# Mutating a nanobody against a stress-response A/B barrel protein

The target was a stress-response A/B barrel domain-containing protein from Actinomycetes.

Target sequence: MIVNLLRFRFRDDVTEAGRDAVLAAMRRTAGVESAAFGTVGRDLGDPAEGYTHAYCVGVADIAALERYLHDPVHLAGDDVILPSLARLSAVRFTDDADPETGAKMGELVRAKLEKYPDWERQLKAIPA

Starting nanobody, numbered sequentially along the chain: QVQLVESGGGLVQVGGSLRLSCVVSGSLGDFDDIGWYRQAPGKRREMVADIFFFNFTGYAGSVKGRFTISRDNAKKTSYLQMNNVKPEDTGVYYCRLKSGGDYWGQGTQVTVSS

Co-folded model of the target and the binder:
Amino acid sequence: MIVNLLRFRFRDDVTEAGRDAVLAAMRRTAGVESAAFGTVGRDLGDPAEGYTHAYCVGVADIAALERYLHDPVHLAGDDVILPSLARLSAVRFTDDADPETGAKMGELVRAKLEKYPDWERQLKAIPA
Amino acid sequence: QVQLVESGGGLVQVGGSLRLSCVVSGSLGDFDDIGWYRQAPGKRREMVADIFFFNFTGYAGSVKGRFTISRDNAKKTSYLQMNNVKPEDTGVYYCRLKSGGDYWGQGTQVTVSS
Repeated sequence: MIVNLLRFRFRDDVTEAGRDAVLAAMRRTAGVESAAFGTVGRDLGDPAEGYTHAYCVGVADIAALERYLHDPVHLAGDDVILPSLARLSAVRFTDDADPETGAKMGELVRAKLEKYPDWERQLKAIPA
Repeated sequence: QVQLVESGGGLVQVGGSLRLSCVVSGSLGDFDDIGWYRQAPGKRREMVADIFFFNFTGYAGSVKGRFTISRDNAKKTSYLQMNNVKPEDTGVYYCRLKSGGDYWGQGTQVTVSS
């Protein structure tokens, strides 16, 4: 199992309807065939850290991660999601015993960054 | 205007250690790619190590297990820890940032002596 946990906050100019559309897109992404589980909701952590919401997805293995990263639902969802974010962080963990799992994940992400320059640009536009 | 300033280069004995630093004058975020490249005299510039997309790391085969890349976004700094250096590690080391543009530093010289 490979788990990706995102924490985020919306830009101040995003409307309630806009936030609802982003959360709906995230729920669709969390529900794709390659996702073993996924959810999105309110961040219950320390509000001083600057996050309001969290997204969590688990994929079974590296092959599922590759399908997840390139899923048309995921790609289309990110076009709605990424421009609406004022802050985003990610934490990843795995129970896979293969010591190369992290390196294999990195190569899949590198390939995605190279293949989708608009996706890369949208990610890198999120405030630090 | 993004500027990159490398430091920490110098003379190091074979088998020794050296730590390079790259300070970014703009912002350094979790989604920015920051990496280290090197160029030996008469050679092409080659990738040594990089950090991308929330701290995934990549290494050239020749440095894997000996060099470690890291970053501290609060200090806007990337580090390259060079351990067990070899004569073939001699060269000018450049920092590279991909953040919305593609930026390079001026380089810092590393010389490995026996």

All structures and outcomes came from computational prediction and scoring of the interface, and none was confirmed by experiment.

## 1. G29S

The starting nanobody was the first template. G29S added a small polar side chain in CDR1, where Gly29 grazed target Ala128. The variant ranked level with the template and was not kept. Ser29 made the same marginal contact, and salt bridges gained and lost elsewhere had no evident net effect.

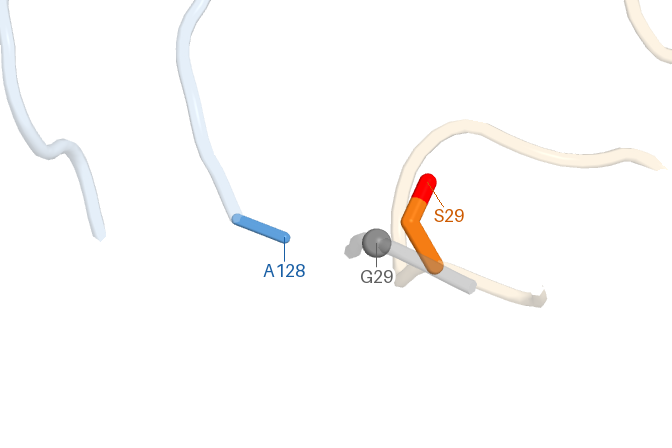
G29S beside target Ala128, with the old side chain in gray, the new one in orange and the target in blue. In every panel, a dashed line is a polar contact in that particular model; the text counts only contacts that most of the models share.

## 2. D50G+S99P

Binder Asp50 in CDR2 formed a salt bridge with target Arg110, while Ser99 in CDR3 brushed target Lys124. Mutated together, they gave a variant that ranked far lower and was discarded. It could not be placed reliably on the target. Either the lost charge or proline's restricted backbone might have been responsible.

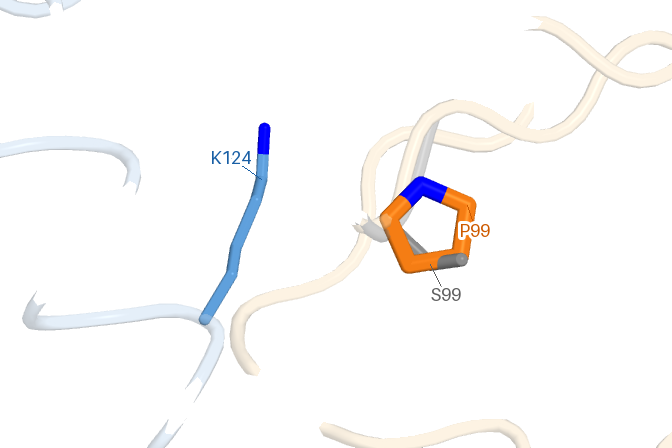
S99P near target Lys124, with the variant laid onto the template's pose.

## 3. F53W

F53W enlarged a CDR2 residue that lay against target Val109, Trp119 and Leu123 and made a backbone hydrogen bond to Arg92. The result was inferior by the score, so the template stayed. Trp53 kept the packing and reached target Leu113, but the hydrogen bond disappeared, as did the salt bridges from binder Asp33 to target Lys124 and binder Lys98 to target Glu120. The bulkier ring probably disturbed the surrounding fit.

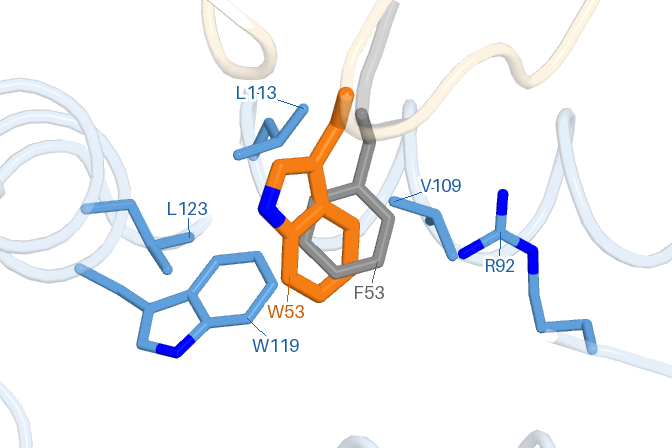
F53W among target Arg92, Val109, Leu113, Trp119 and Leu123.

## 4. G29V

G29V placed a branched side chain where glycine had skimmed target Ala128. This variant ranked lower and was dropped. Val29 found no consistent partner, and despite new contacts elsewhere, binder Phe31 left target Leu88 and Leu123. Branching close to the backbone may have reshaped CDR1.

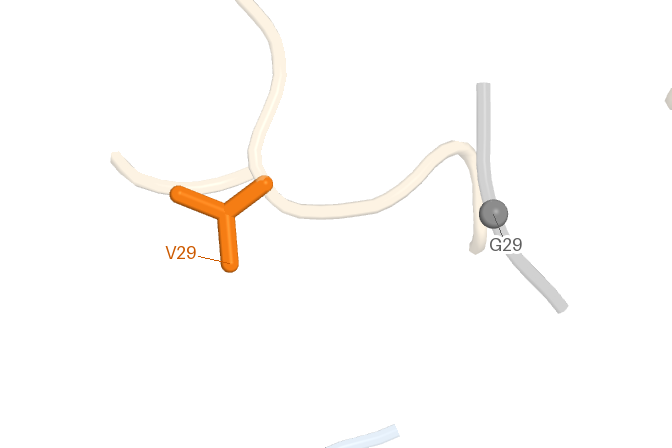
G29V, with the template laid onto the variant's pose.

## 5. D50Y

D50Y substituted an aromatic ring for the carboxylate paired with target Arg110. By the score the variant was inferior, and Asp50 was retained. Tyr50 made no lasting contact with the target, suggesting that the salt bridge had been useful and that nothing replaced it.

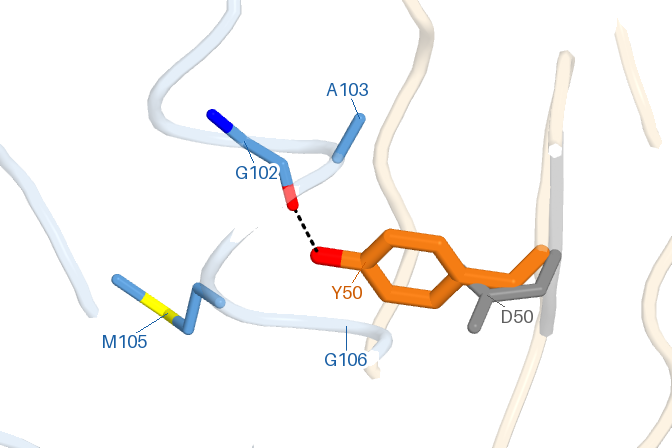
D50Y near target Gly102, Ala103, Met105 and Gly106, with the template laid onto the variant's pose.

## 6. F31L

Binder Phe31 rested on target Leu88 and Leu123, and F31L made it smaller and aliphatic. The ranking was essentially unchanged, as was the template. Leu31 had no steady partner and the binder shifted, costing Phe53 several contacts. New interactions may have compensated: binder Phe52 reached target Leu113, and binder Lys98 formed a backbone hydrogen bond to target Lys124.

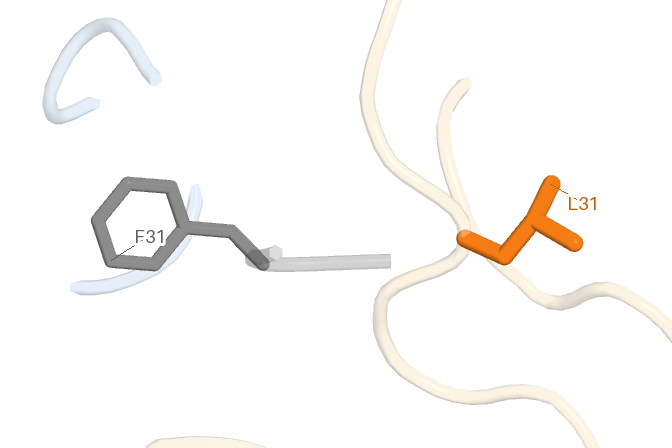
F31L, with the template superimposed on the variant's pose.

## 7. F31Y

F31Y added a hydroxyl to the ring that touched target Leu88 and Leu123. The variant ranked higher and became the template. Tyr31 lay against target Leu88 and Ile126 and hydrogen-bonded to the backbone of Pro127. Combining ring packing with a polar anchor near the target's C-terminus apparently outweighed the loss of the backbone bond between binder Phe53 and target Arg92.

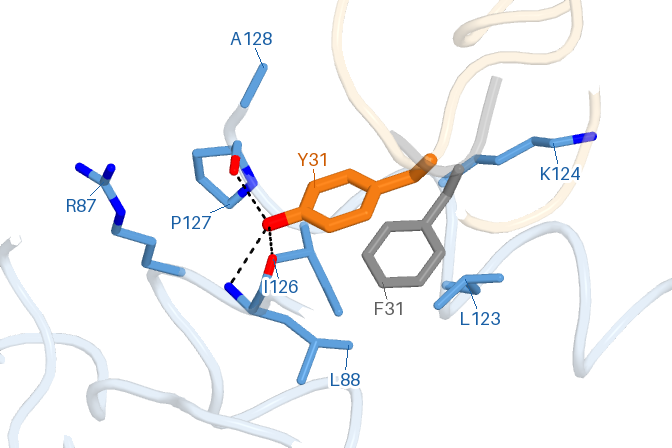
F31Y with target Leu88, Leu123, Ile126, Pro127 and their neighbors.

## 8. F52W+F56Y

Two CDR2 rings were mutated together. Phe52 had covered target Gly106, Val109 and Arg110, and Phe56 had covered target Arg92, Met105, Gly106 and Val109. The pair proved inferior by the score and was not adopted. Tyr56 added a hydrogen bond to Arg92, but Trp52 lost Val109, and binder Tyr31 lost its hold on target Ile126 and Pro127. These losses may have outweighed the gains, though neither mutation could be blamed individually.

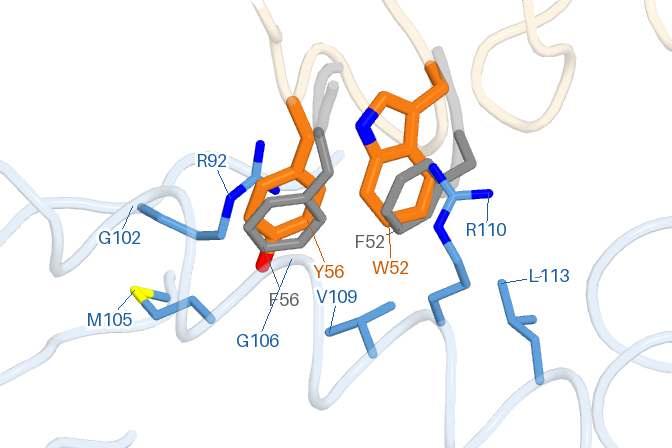
F52W+F56Y against target Arg92, Met105, Gly106, Val109 and Arg110.

## 9. F53Y

F53Y put a hydroxyl on the ring nestled against target Val109, Trp119 and Leu123. Superior by the score, this variant became the template, now carrying F31Y+F53Y. Tyr53 preserved the packing and recovered the backbone hydrogen bond to target Arg92. No partner for the hydroxyl was evident, so tyrosine may simply have seated the loop better than phenylalanine or the bulkier tryptophan.

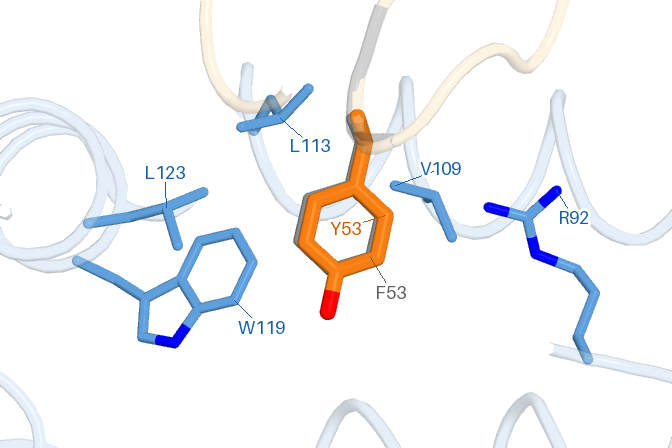
F53Y among target Arg92, Val109, Leu113, Trp119 and Leu123.

## 10. Y31W+F54N

In the new template, binder Tyr31 touched target Leu88, Lys124 and Ile126 and bonded to the backbones of Leu88 and Pro127. Binder Phe54 lay along the target strand from Leu88 to Ala90, with a backbone hydrogen bond to Arg92. With both replaced, the variant ranked far lower and was rejected. No dependable binding arrangement was predicted. Losing the hydroxyl at 31, the ring at 54, or both could have caused this.

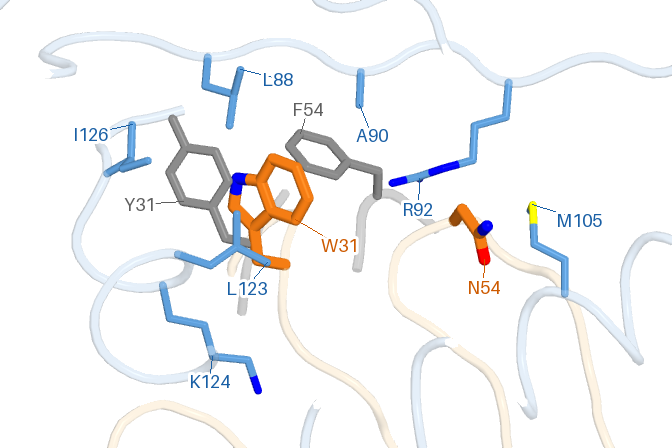
Y31W+F54N with target Leu88, Ala90, Arg92, Lys124 and Ile126.

## 11. F54D

F54D alone exchanged the ring on target Leu88, Ser89 and Ala90 for a short, charged side chain. It was far inferior by the score, and Phe54 stayed. The binder's placement was again uncertain. Aspartate offers little nonpolar surface and is costly to remove from water, so this strand probably needed a hydrophobic partner.

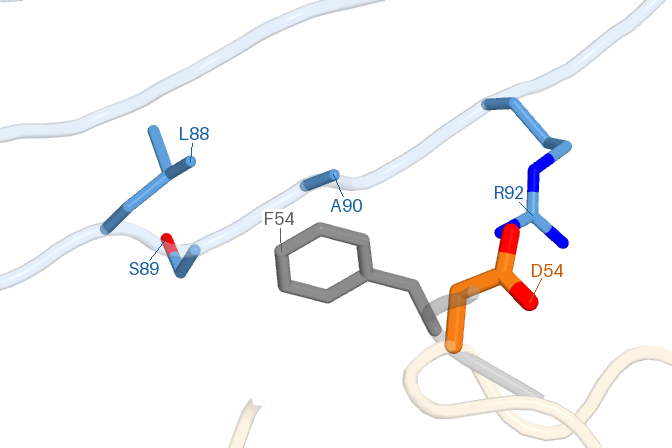
F54D beside target Leu88, Ser89, Ala90 and Arg92, with the variant laid onto the template's pose.

## 12. F52Y

F52Y extended the ring lying over target Gly106, Val109 and Arg110. The variant ranked about the same and was not carried forward. Tyr52 hydrogen-bonded to the Gly106 backbone but gave up Val109, while binder Tyr31 traded its contacts with target Leu88 for a bond to the Ile126 backbone. The exchanges seemed to cancel.

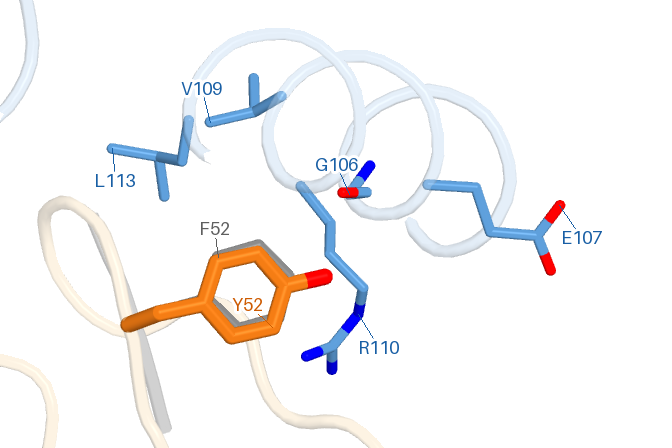
F52Y over target Gly106, Glu107, Val109, Arg110 and Leu113.

## 13. G29N+G100L

Two binder glycines received side chains: Gly29, at the fringe of target Ala128, and Gly100 in CDR3, which had no regular partner. The combination ranked higher, and both mutations entered the template. Asn29 settled against Ala128, and Leu100 against target Lys124 and Ala125. Binder Lys98 gained a backbone hydrogen bond to Lys124, and binder Tyr31 again exchanged target Leu88 for a bond to Ile126. Wider coverage of the target's C-terminal region probably helped, but neither mutation was tested alone.

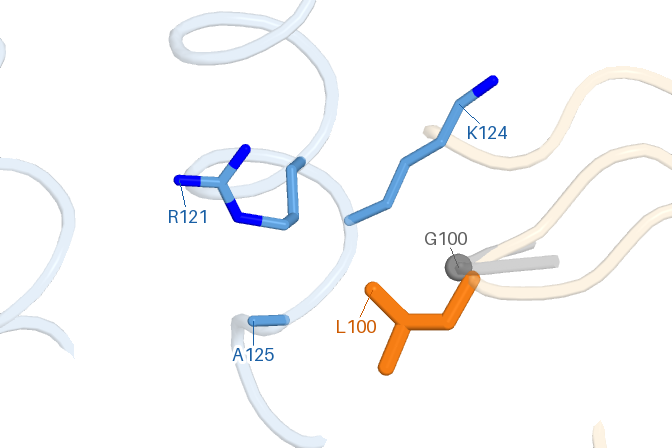
G100L near target Arg121, Lys124 and Ala125.

## 14. N55T

N55T introduced a branched residue in CDR2, where Asn55 made only glancing contact with target Arg92. The variant ranked lower and was set aside. Thr55 remained peripheral, and although binder Tyr53 now leaned on Arg92, binder Phe54 lost its backbone hydrogen bond to it. Asparagine may have supported a loop conformation less accessible to threonine.

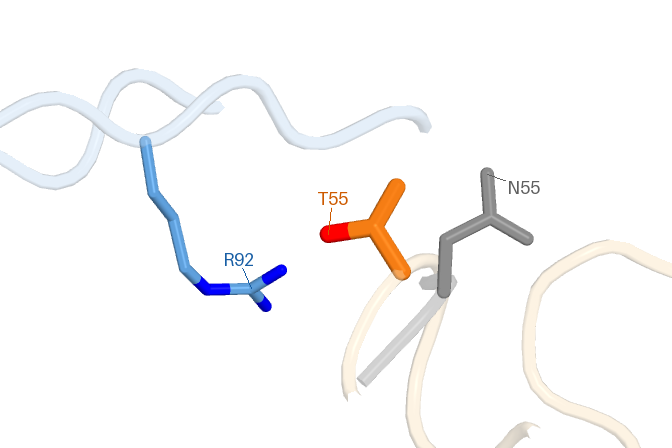
N55T beside target Arg92.

## 15. F54L

F54L put a smaller hydrophobic residue in place of the ring on target Leu88, Ser89 and Ala90. It was inferior by the score, leaving the template in place. Leu54 touched the same residues and kept the backbone bond to target Arg92, so its own contacts did not explain the decline. The cause may have been indirect, since binder Tyr31 regained target Leu88 but lost Leu123, Lys124 and its bond to Ile126.

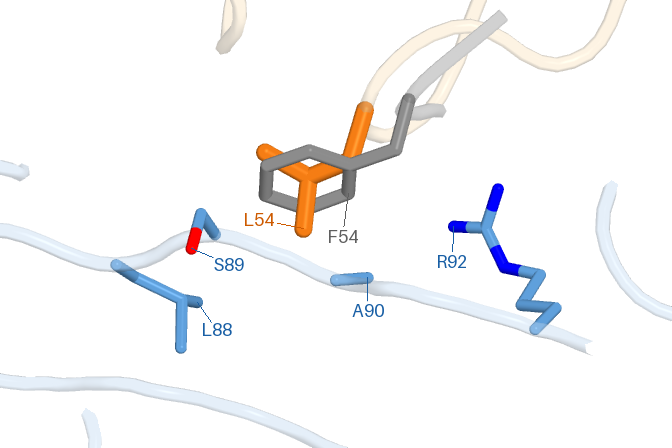
F54L against target Leu88, Ser89, Ala90 and Arg92.

## The final design and what the target favors

The best design carried G29N+F31Y+F53Y+G100L. It ranked far higher than the starting nanobody, and its interface was predicted with confidence.

Final sequence: QVQLVESGGGLVQVGGSLRLSCVVSGSLNDYDDIGWYRQAPGKRREMVADIFYFNFTGYAGSVKGRFTISRDNAKKTSYLQMNNVKPEDTGVYYCRLKSLGDYWGQGTQVTVSS

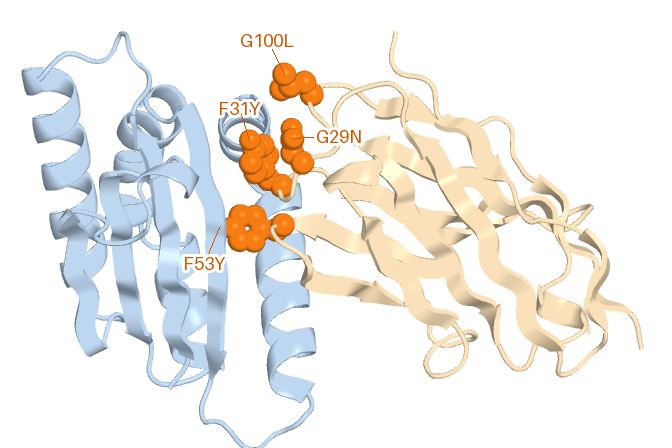
The final complex, with the target in pale blue, the binder in pale orange and the mutated side chains as orange spheres.

The predictions favored an aromatic CDR2. Binder Phe52 and Phe56 covered the target helix around Gly106 and Val109, and binder Tyr53 met target Val109, Trp119 and Leu123, although its bond to Arg92 did not persist in the final model. Binder Phe54 covered the target strand from Leu88 to Ala90, where leucine was inferior and aspartate far inferior.

Around this core, the favored design paired binder Asp50, Asp33 and Lys98 with target Arg110, Lys124 and Glu120, respectively. At the target's C-terminal end, the predictions preferred a tyrosine at binder position 31, able both to pack and to bond to the target backbone, along with binder Asn29 and Leu100 as a pair.

They argued against removing the binder's acid at 50 or its ring at 54, and against valine at 29 or threonine at 55, even though those two positions had scarcely touched the target. Larger rings brought no advantage: tryptophan ranked lower at 53, as did the double mutants that placed it at 31 or 52.